An isoleucine on a surface loop marks this site on the target, a lipocalin-like domain-containing protein from Aquimarina. The binder is an antibody Fv, and its heavy and light chains meet around that side chain. Every structure and outcome here is computed, and none comes from a binding measurement.

Target sequence: MKKFIPLILIPLLCTFSCSNDDDAIADPDLLGKWQLIEQLVDPGDGSGTFQPVNSDLELEFLPAGVLQVSNGTLCLITIGGEGDSTESYSIDENVITVDCGNSTNISFEIKEGRLFLYFPCIEGCAQKYQKLP

Starting design: VH: EVQLVQSGAEVKKPGASVKVSCKASGYTFISKSIHWVRQAPGQGLEWIGYIFPKPSPTTYRRKFQGRVTMTADTSTSTVYMELSSLRSEDTAVYYCARQERGQPGLAYWGQGTLVTVSS VL: DVQVTQSPSSLSASVGDRVTITCRSSQSLEDLGDMADLSWYLHKPGKAPQLLIYEVSTRASGVPDRFSGSGSGTDFTLTISSLQPEDFATYYCQQLVLYISTFGQGTKVEIK

Predicted structure:
Amino acid sequence: MKKFIPLILIPLLCTFSCSNDDDAIADPDLLGKWQLIEQLVDPGDGSGTFQPVNSDLELEFLPAGVLQVSNGTLCLITIGGEGDSTESYSIDENVITVDCGNSTNISFEIKEGRLFLYFPCIEGCAQKYQKLP
Amino acid sequence: EVQLVQSGAEVKKPGASVKVSCKASGYTFISKSIHWVRQAPGQGLEWIGYIFPKPSPTTYRRKFQGRVTMTADTSTSTVYMELSSLRSEDTAVYYCARQERGQPGLAYWGQGTLVTVSS
Amino acid sequence: DVQVTQSPSSLSASVGDRVTITCRSSQSLEDLGDMADLSWYLHKPGKAPQLLIYEVSTRASGVPDRFSGSGSGTDFTLTISSLQPEDFATYYCQQLVLYISTFGQGTKVEIK
Repeated sequence: MKKFIPLILIPLLCTFSCSNDDDAIADPDLLGKWQLIEQLVDPGDGSGTFQPVNSDLELEFLPAGVLQVSNGTLCLITIGGEGDSTESYSIDENVITVDCGNSTNISFEIKEGRLFLYFPCIEGCAQKYQKLP
Repeated sequence: EVQLVQSGAEVKKPGASVKVSCKASGYTFISKSIHWVRQAPGQGLEWIGYIFPKPSPTTYRRKFQGRVTMTADTSTSTVYMELSSLRSEDTAVYYCARQERGQPGLAYWGQGTLVTVSS
Repeated sequence: DVQVTQSPSSLSASVGDRVTITCRSSQSLEDLGDMADLSWYLHKPGKAPQLLIYEVSTRASGVPDRFSGSGSGTDFTLTISSLQPEDFATYYCQQLVLYISTFGQGTKVEIK
């Protein structure tokens, strides 16, 4: 048994107190990985409903407004594809912003433990994501 | 009958902002996007962008990024387009327009709103 | 960025003439898939634009059958088979690809 136990406890307590600054992060429910599970494409009369999709498209919300997209793109509503990208999001405005030749602003929200993305389609369209462990 | 009714003409000075409204009726407002298109004197039609009313995702032409903001009020079935940091080149008639169901063409147009930017 | 060019910029014609206006896109509709469209509009001073043709060749409701659209790839045509006095206007093509719309610069048709 060594004197390091008291030293480890002191640095650990200081580190734990410094880690409490991360409690200022506004939305721990948003942070992490999400996988696409359903998609809605409205035919123009409000009758569209969410339908299950088989997709590897994955989003990871990171601190400081960083969003990573894997196995697809957010430039258009799709259930996946090749490619990865890094995009930005604003928690204050609930918007993901992507540059796809124009300035595209995708709205998002969390409802009942699911993440919803609302794309600026000509007619209504949305994606639903499930949180990954 | 689908109608888009816009706010009246505006006269603004350079550096100001203008907010044009487009009130929709005759259809389910939240089911369709509204486009904004302008025409300056002696010029052709210029697409600005569009908004899907709820929860208001948008696309703006790069030229207008940072100066244009589109919003929607579902309780009044009204879309707004705000253009900031106005210049004399922004003098134009501004139109809102909507597609027909399941068709890509802009079938329904507002009457237009003249915005004049002058010293 | 998609660029759309119309020709001619203007023309003069008599009542009864056949008029042809062309629209050329910098990108083929085939390369853009089913998410792309080409439409034609009529615009008169002091009035809102009027949709004439959508999906390249489909006439909008209430548009007379003297208006027709055709084309594929990058080249598209609006034809007025027998010009009428009310057809004096400026005509625009529009390409829409997903979120992005681009109008041609316009073709002014003047009745002699």

Numbering runs sequentially along each chain. Binder residues are labelled heavy or light, and all others belong to the target. The isoleucine, Ile122, touches heavy Ser33, heavy Gln99 and light Leu96. CDR-H2 lies along the strand carrying Asn105, while CDR-H3 reaches the glycine-rich loop around Asp45.

## Mutant 1: light 99

Changing light tyrosine 99 to lysine, within CDR-L3, is predicted to disfavor binding strongly. The tyrosine rests against Leu76, Thr104 and Pro120, whereas the mutant cannot be placed reliably on the target. A charged, flexible chain probably makes a poor substitute for a ring on this largely nonpolar patch. The tyrosine stays.

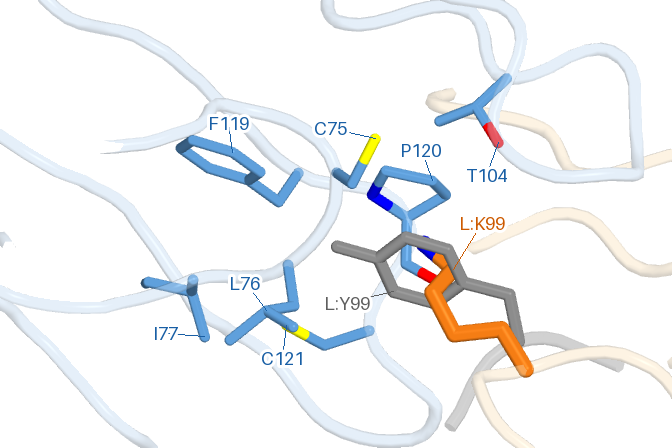
Light tyrosine 99 (gray) to lysine (orange), overlaid on the earlier pose, with target residues including Leu76, Thr104 and Pro120 in blue. These views use one predicted model apiece and draw its polar contacts as dashes; only those that persist from model to model count as bonds in the text.

## Mutant 2: heavy 52 and 101, light 99

For heavy phenylalanine 52 to leucine, heavy arginine 101 to glutamate and light tyrosine 99 to phenylalanine, the predicted verdict is worsened binding. The leucine gives up the ring's close contact with Glu123 and Gly124. The glutamate loses the salt bridge to Asp45 and brings like charges together, while the new light-chain ring stays against Thr104 and Pro120. Either heavy edit could be responsible, and we keep the start.

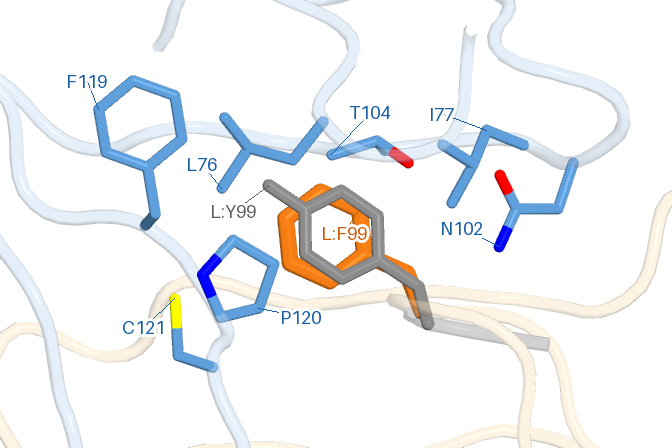
Light tyrosine 99 to phenylalanine, with Ile77, Asn102, Thr104 and Pro120.

## Mutant 3: heavy 102, light 99

With heavy glycine 102 to tyrosine and light tyrosine 99 to phenylalanine in place, the binder is expected to bind about as well as the start. Heavy Tyr102 trades a backbone hydrogen bond to Glu123 for contact with Gly44 and Asp45, and heavy Arg101 stops leaning on Asp45. Light Phe99 still covers the nonpolar patch, suggesting the hydroxyl is dispensable. Neither edit is kept.

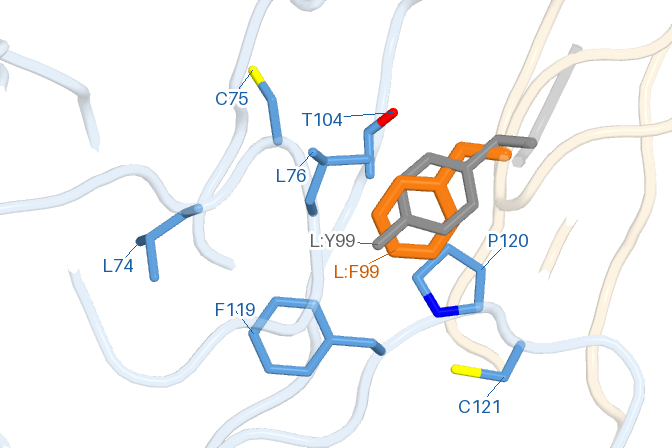
Light tyrosine 99 to phenylalanine, with Cys75, Leu76, Phe119 and Pro120.

## Mutant 4: heavy 31

Changing heavy serine 31 to phenylalanine, within CDR-H1, is predicted to favor binding. The serine only grazes Gly44, Asp45 and Gly46, but the ring settles against them. Glycines leave their backbone exposed, so a nonpolar side chain can plausibly lie close over it. Although light Tyr99 loses contact with Thr104, this becomes the best design so far.

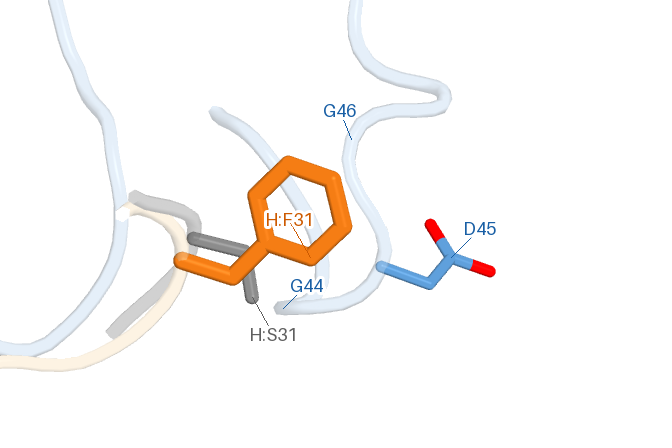
Heavy serine 31 to phenylalanine, with Gly44, Asp45 and Gly46.

## Mutant 5: heavy 31 and 103

For heavy phenylalanine 31 to glycine and heavy glutamine 103 to isoleucine, the computed verdict is greatly worsened binding. No dependable arrangement of the complex emerges. Glycine removes the cover over the Asp45 loop, a likely cost. Heavy Gln103 has no consistent target contact, but replacing it could disturb CDR-H3, so we cannot divide the blame. Both edits are dropped.

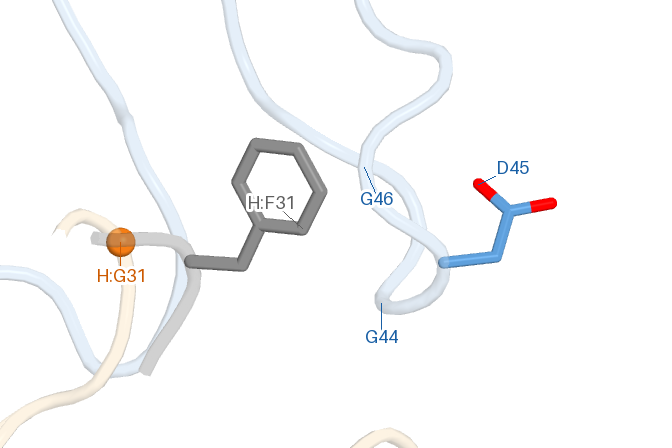
Heavy phenylalanine 31 to glycine, with Gly44, Asp45 and Gly46.

## Mutant 6: heavy 52

With heavy phenylalanine 52 to methionine in place, the binder is expected to bind far worse than the best design so far. Methionine still meets Glu123 but loses Gly124, and heavy Thr59 parts from Asn102. Since this edit stands alone, we can infer that hydrophobicity is not enough here and that the flat, rigid ring probably matters. Phenylalanine stays.

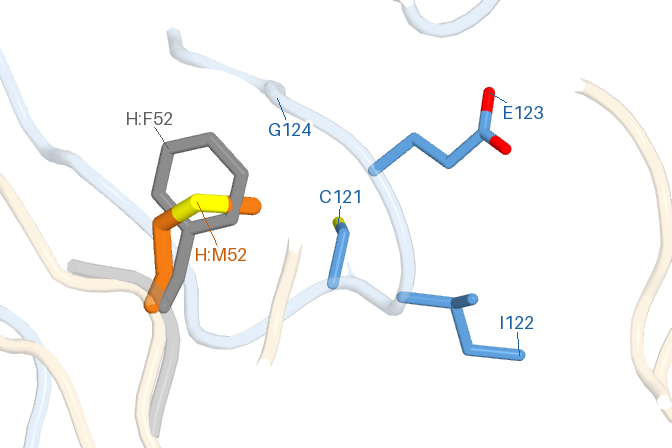
Heavy phenylalanine 52 to methionine, with Cys121 through Gly124.

## Mutant 7: heavy 99, light 98

Changing heavy glutamine 99 to methionine and light leucine 98 to tyrosine has a neutral influence on predicted binding. Methionine touches Ile122 as glutamine does, the tyrosine makes fuller contact with Leu76, and light Tyr99 gains Cys75. Added contact need not improve a design, and neither edit goes forward.

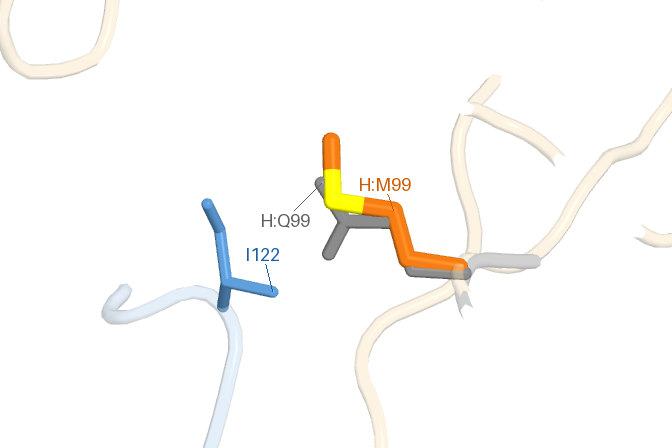
Heavy glutamine 99 to methionine, with Ile122.

## Mutant 8: heavy 31, light 100

For heavy phenylalanine 31 to methionine and light isoleucine 100 to arginine, the modelled verdict is worsened binding. Methionine keeps Asp45 and Gly46 but lets go of Gly44. Arginine still touches Asn102, adding a charge without forming a salt bridge to the target. Either change might carry the cost, and both are discarded.

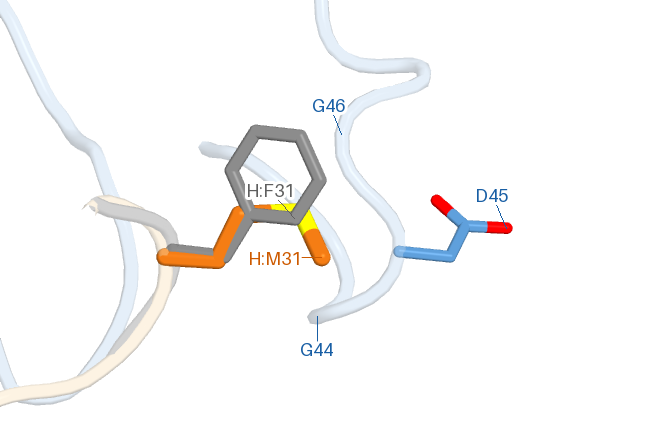
Heavy phenylalanine 31 to methionine, with Gly44, Asp45 and Gly46.

## Mutant 9: heavy 31, 52 and 99

With heavy phenylalanine 31 to histidine, heavy phenylalanine 52 to leucine and heavy glutamine 99 to asparagine in place, the binder is expected to bind worse. Histidine loses Gly44, and leucine, like methionine at that position, loses Gly124. The asparagine adds a hydrogen bond to Glu123 and heavy Pro104 reaches Ile122, but these gains apparently fail to compensate. The set is dropped.

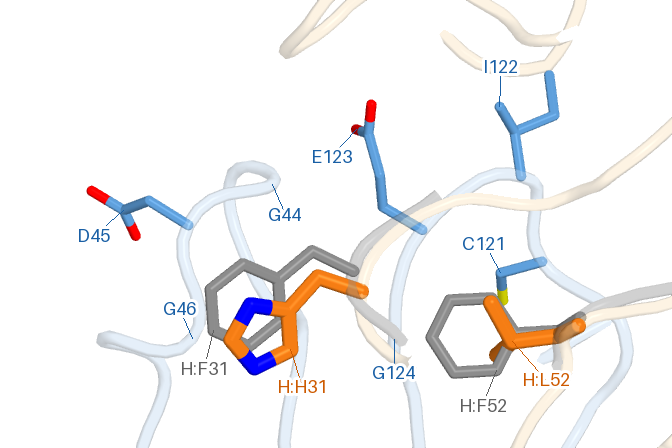
Heavy phenylalanine 31 to histidine and heavy phenylalanine 52 to leucine, with Gly44 through Gly46 and Cys121 through Gly124.

## Mutant 10: heavy 55, light 100

Changing heavy proline 55 to histidine and light isoleucine 100 to asparagine is predicted to favor binding. Histidine preserves the backbone hydrogen bond to Ser107 and the contact with Tyr118. Asparagine turns simple contact with Asn102 into a hydrogen bond, as suits a pair of amides. Heavy Thr59 and heavy Arg62 gain hydrogen bonds to Ser103 and Asn102 respectively, though some contacts lapse, including light Tyr99 with Leu76. Better polar pairing may explain the gain, but neither edit is isolated. Both enter the best design so far.

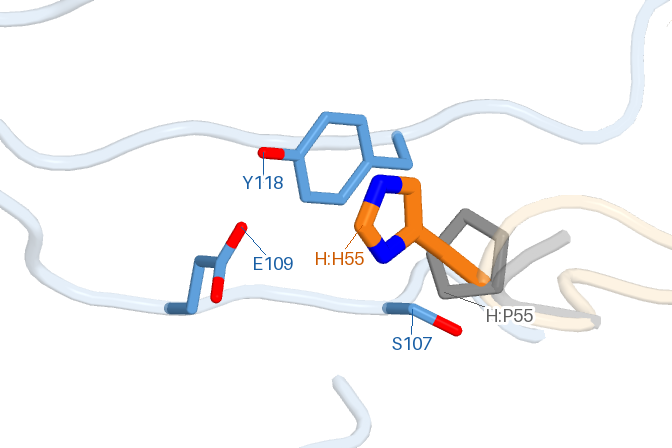
Heavy proline 55 to histidine, with Ser107, Glu109 and Tyr118.

## Mutant 11: heavy 52

For heavy phenylalanine 52 to asparagine, the predicted verdict is worsened binding. Asparagine hydrogen-bonds to the backbone of Cys121 and Glu123, replacing the ring's contact with Glu123 and Gly124. These bonds seem not to repay the lost surface, perhaps because polar groups must first shed water. Phenylalanine again stays.

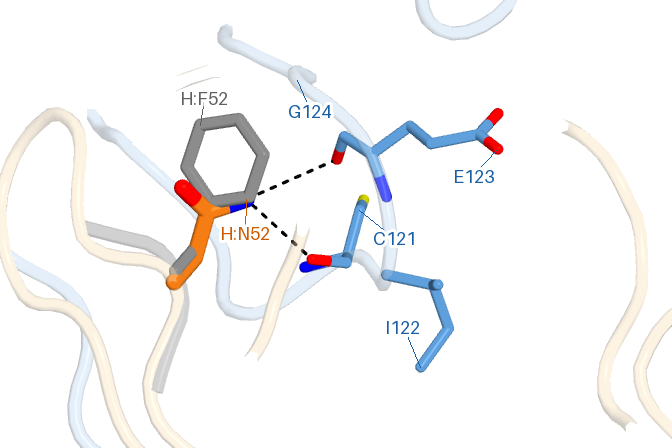
Heavy phenylalanine 52 to asparagine, with Cys121 through Gly124.

## Mutant 12: heavy 57 and 102

With heavy proline 57 to glycine and heavy glycine 102 to asparagine in place, the binder is expected to bind far worse. Proline nestles against Tyr118, Phe119 and Pro120, while glycine merely brushes Asn105 and Pro120 and probably loosens CDR-H2. The asparagine reaches Pro43 but forfeits the backbone bond to Glu123. Mutant 3 tolerates losing that bond, so suspicion falls on removing the proline, without proof. Neither edit is kept.

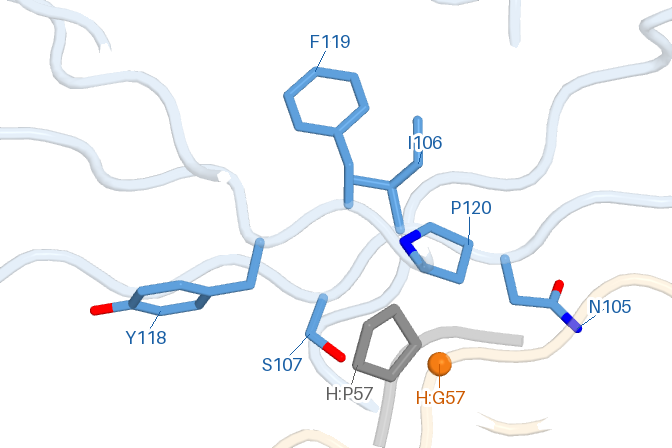
Heavy proline 57 to glycine, with Asn105, Tyr118, Phe119 and Pro120.

## Mutant 13: heavy 31 and 58

Changing heavy phenylalanine 31 to valine and heavy threonine 58 to serine leaves predicted binding about the same. Serine retains a hydroxyl and threonine's hydrogen bonding with Asn105. Valine only skims the Asp45 loop, but heavy Lys32 gains a salt bridge to Glu123, which may offset the loss. A ring at heavy 31 is therefore not indispensable, though the best design so far stands.

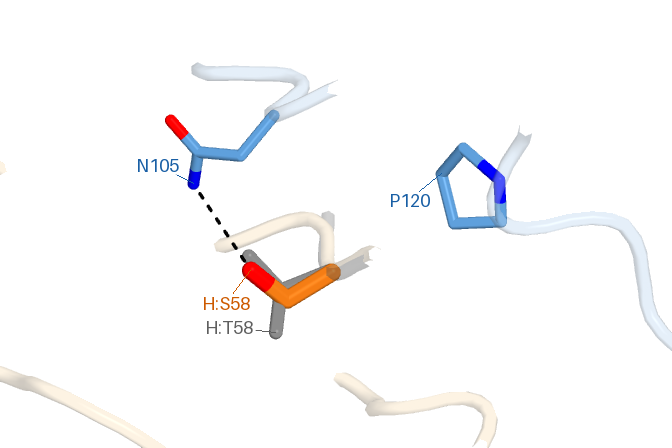
Heavy threonine 58 to serine, with Asn105 and Pro120.

## Mutant 14: heavy 99, light 35 and 96

For heavy glutamine 99 to asparagine, light methionine 35 to aspartate and light leucine 96 to phenylalanine, the computed verdict is improved binding. Heavy Asn99 and light Phe96 both maintain contact with Ile122, heavy Pro104 joins them, and heavy Thr59 gains a hydrogen bond to Asn102. A shorter amide beside a larger ring may enclose the isoleucine more snugly. Light 35 has no lasting target contact in either form, so contacts cannot explain any part it plays. All three edits go forward, with no single one credited.

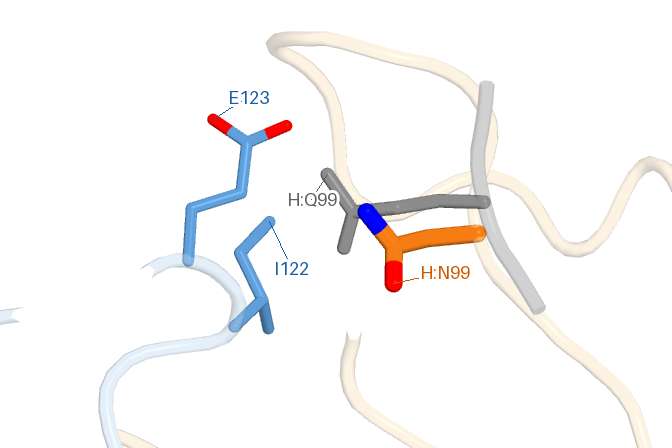
Heavy glutamine 99 to asparagine, with Ile122 and Glu123.

## Mutant 15: heavy 55

With heavy histidine 55 to tyrosine in place, the binder is expected to bind about the same. Both residues lie against Tyr118 and bond to Ser107 through their backbone, which probably makes the choice of ring unimportant. Histidine stays.

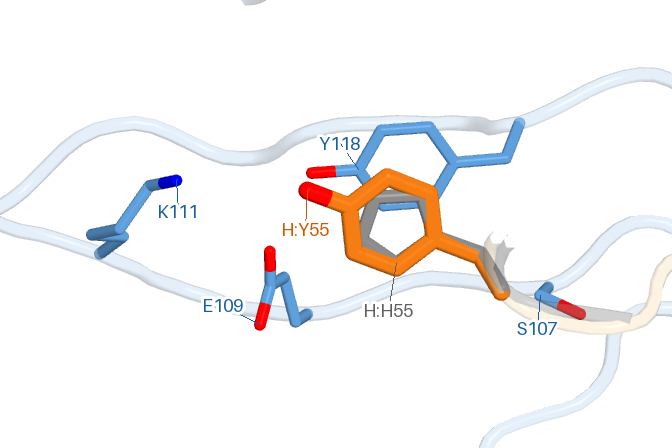
Heavy histidine 55 to tyrosine, with Ser107, Glu109, Lys111 and Tyr118.

## What the target wants

The best design overall is mutant 14, predicted to bind far better than the start. It carries heavy Phe31, His55 and Asn99, together with light Asp35, Phe96 and Asn100.

Final design: VH: EVQLVQSGAEVKKPGASVKVSCKASGYTFIFKSIHWVRQAPGQGLEWIGYIFPKHSPTTYRRKFQGRVTMTADTSTSTVYMELSSLRSEDTAVYYCARNERGQPGLAYWGQGTLVTVSS VL: DVQVTQSPSSLSASVGDRVTITCRSSQSLEDLGDDADLSWYLHKPGKAPQLLIYEVSTRASGVPDRFSGSGSGTDFTLTISSLQPEDFATYYCQQFVLYNSTFGQGTKVEIK

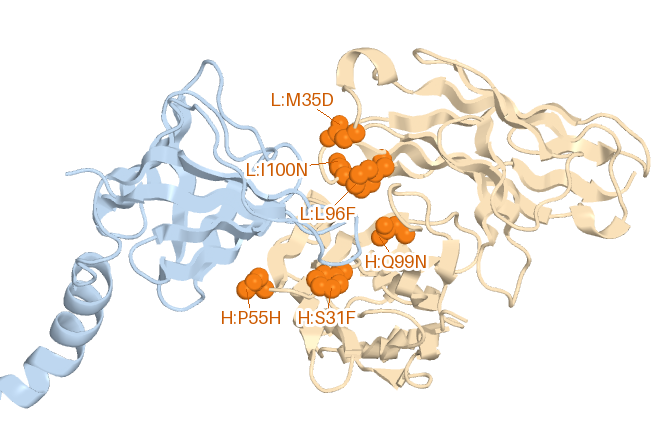
The final complex, target pale blue and binder pale orange, with side chains that differ from the start as orange spheres.

The predictions favor enclosing Ile122 with rings and compact side chains: heavy Tyr50, Phe52, Asn99 and Pro104 and light Phe96, with heavy Ser33 bonding to its backbone. Around Pro120, they favor proline at heavy 57 and an aromatic ring at light 99. Over the Asp45 loop, phenylalanine at heavy 31 beats serine, although valine is tolerated in one combination.

From Asn102 to Ser107, the favored partners are mostly polar: a small hydroxyl residue at heavy 58, backbone bonds from heavy 58 and 60, and asparagine at light 100 combined with histidine or tyrosine at heavy 55.

The clearest predicted penalties come from lysine at light 99 and from replacing heavy Phe52 with methionine or asparagine. Leucine at heavy 52, glycine at heavy 31 or 57, and an acid at heavy 101 facing Asp45 also look worth avoiding, though that evidence comes only from combined edits.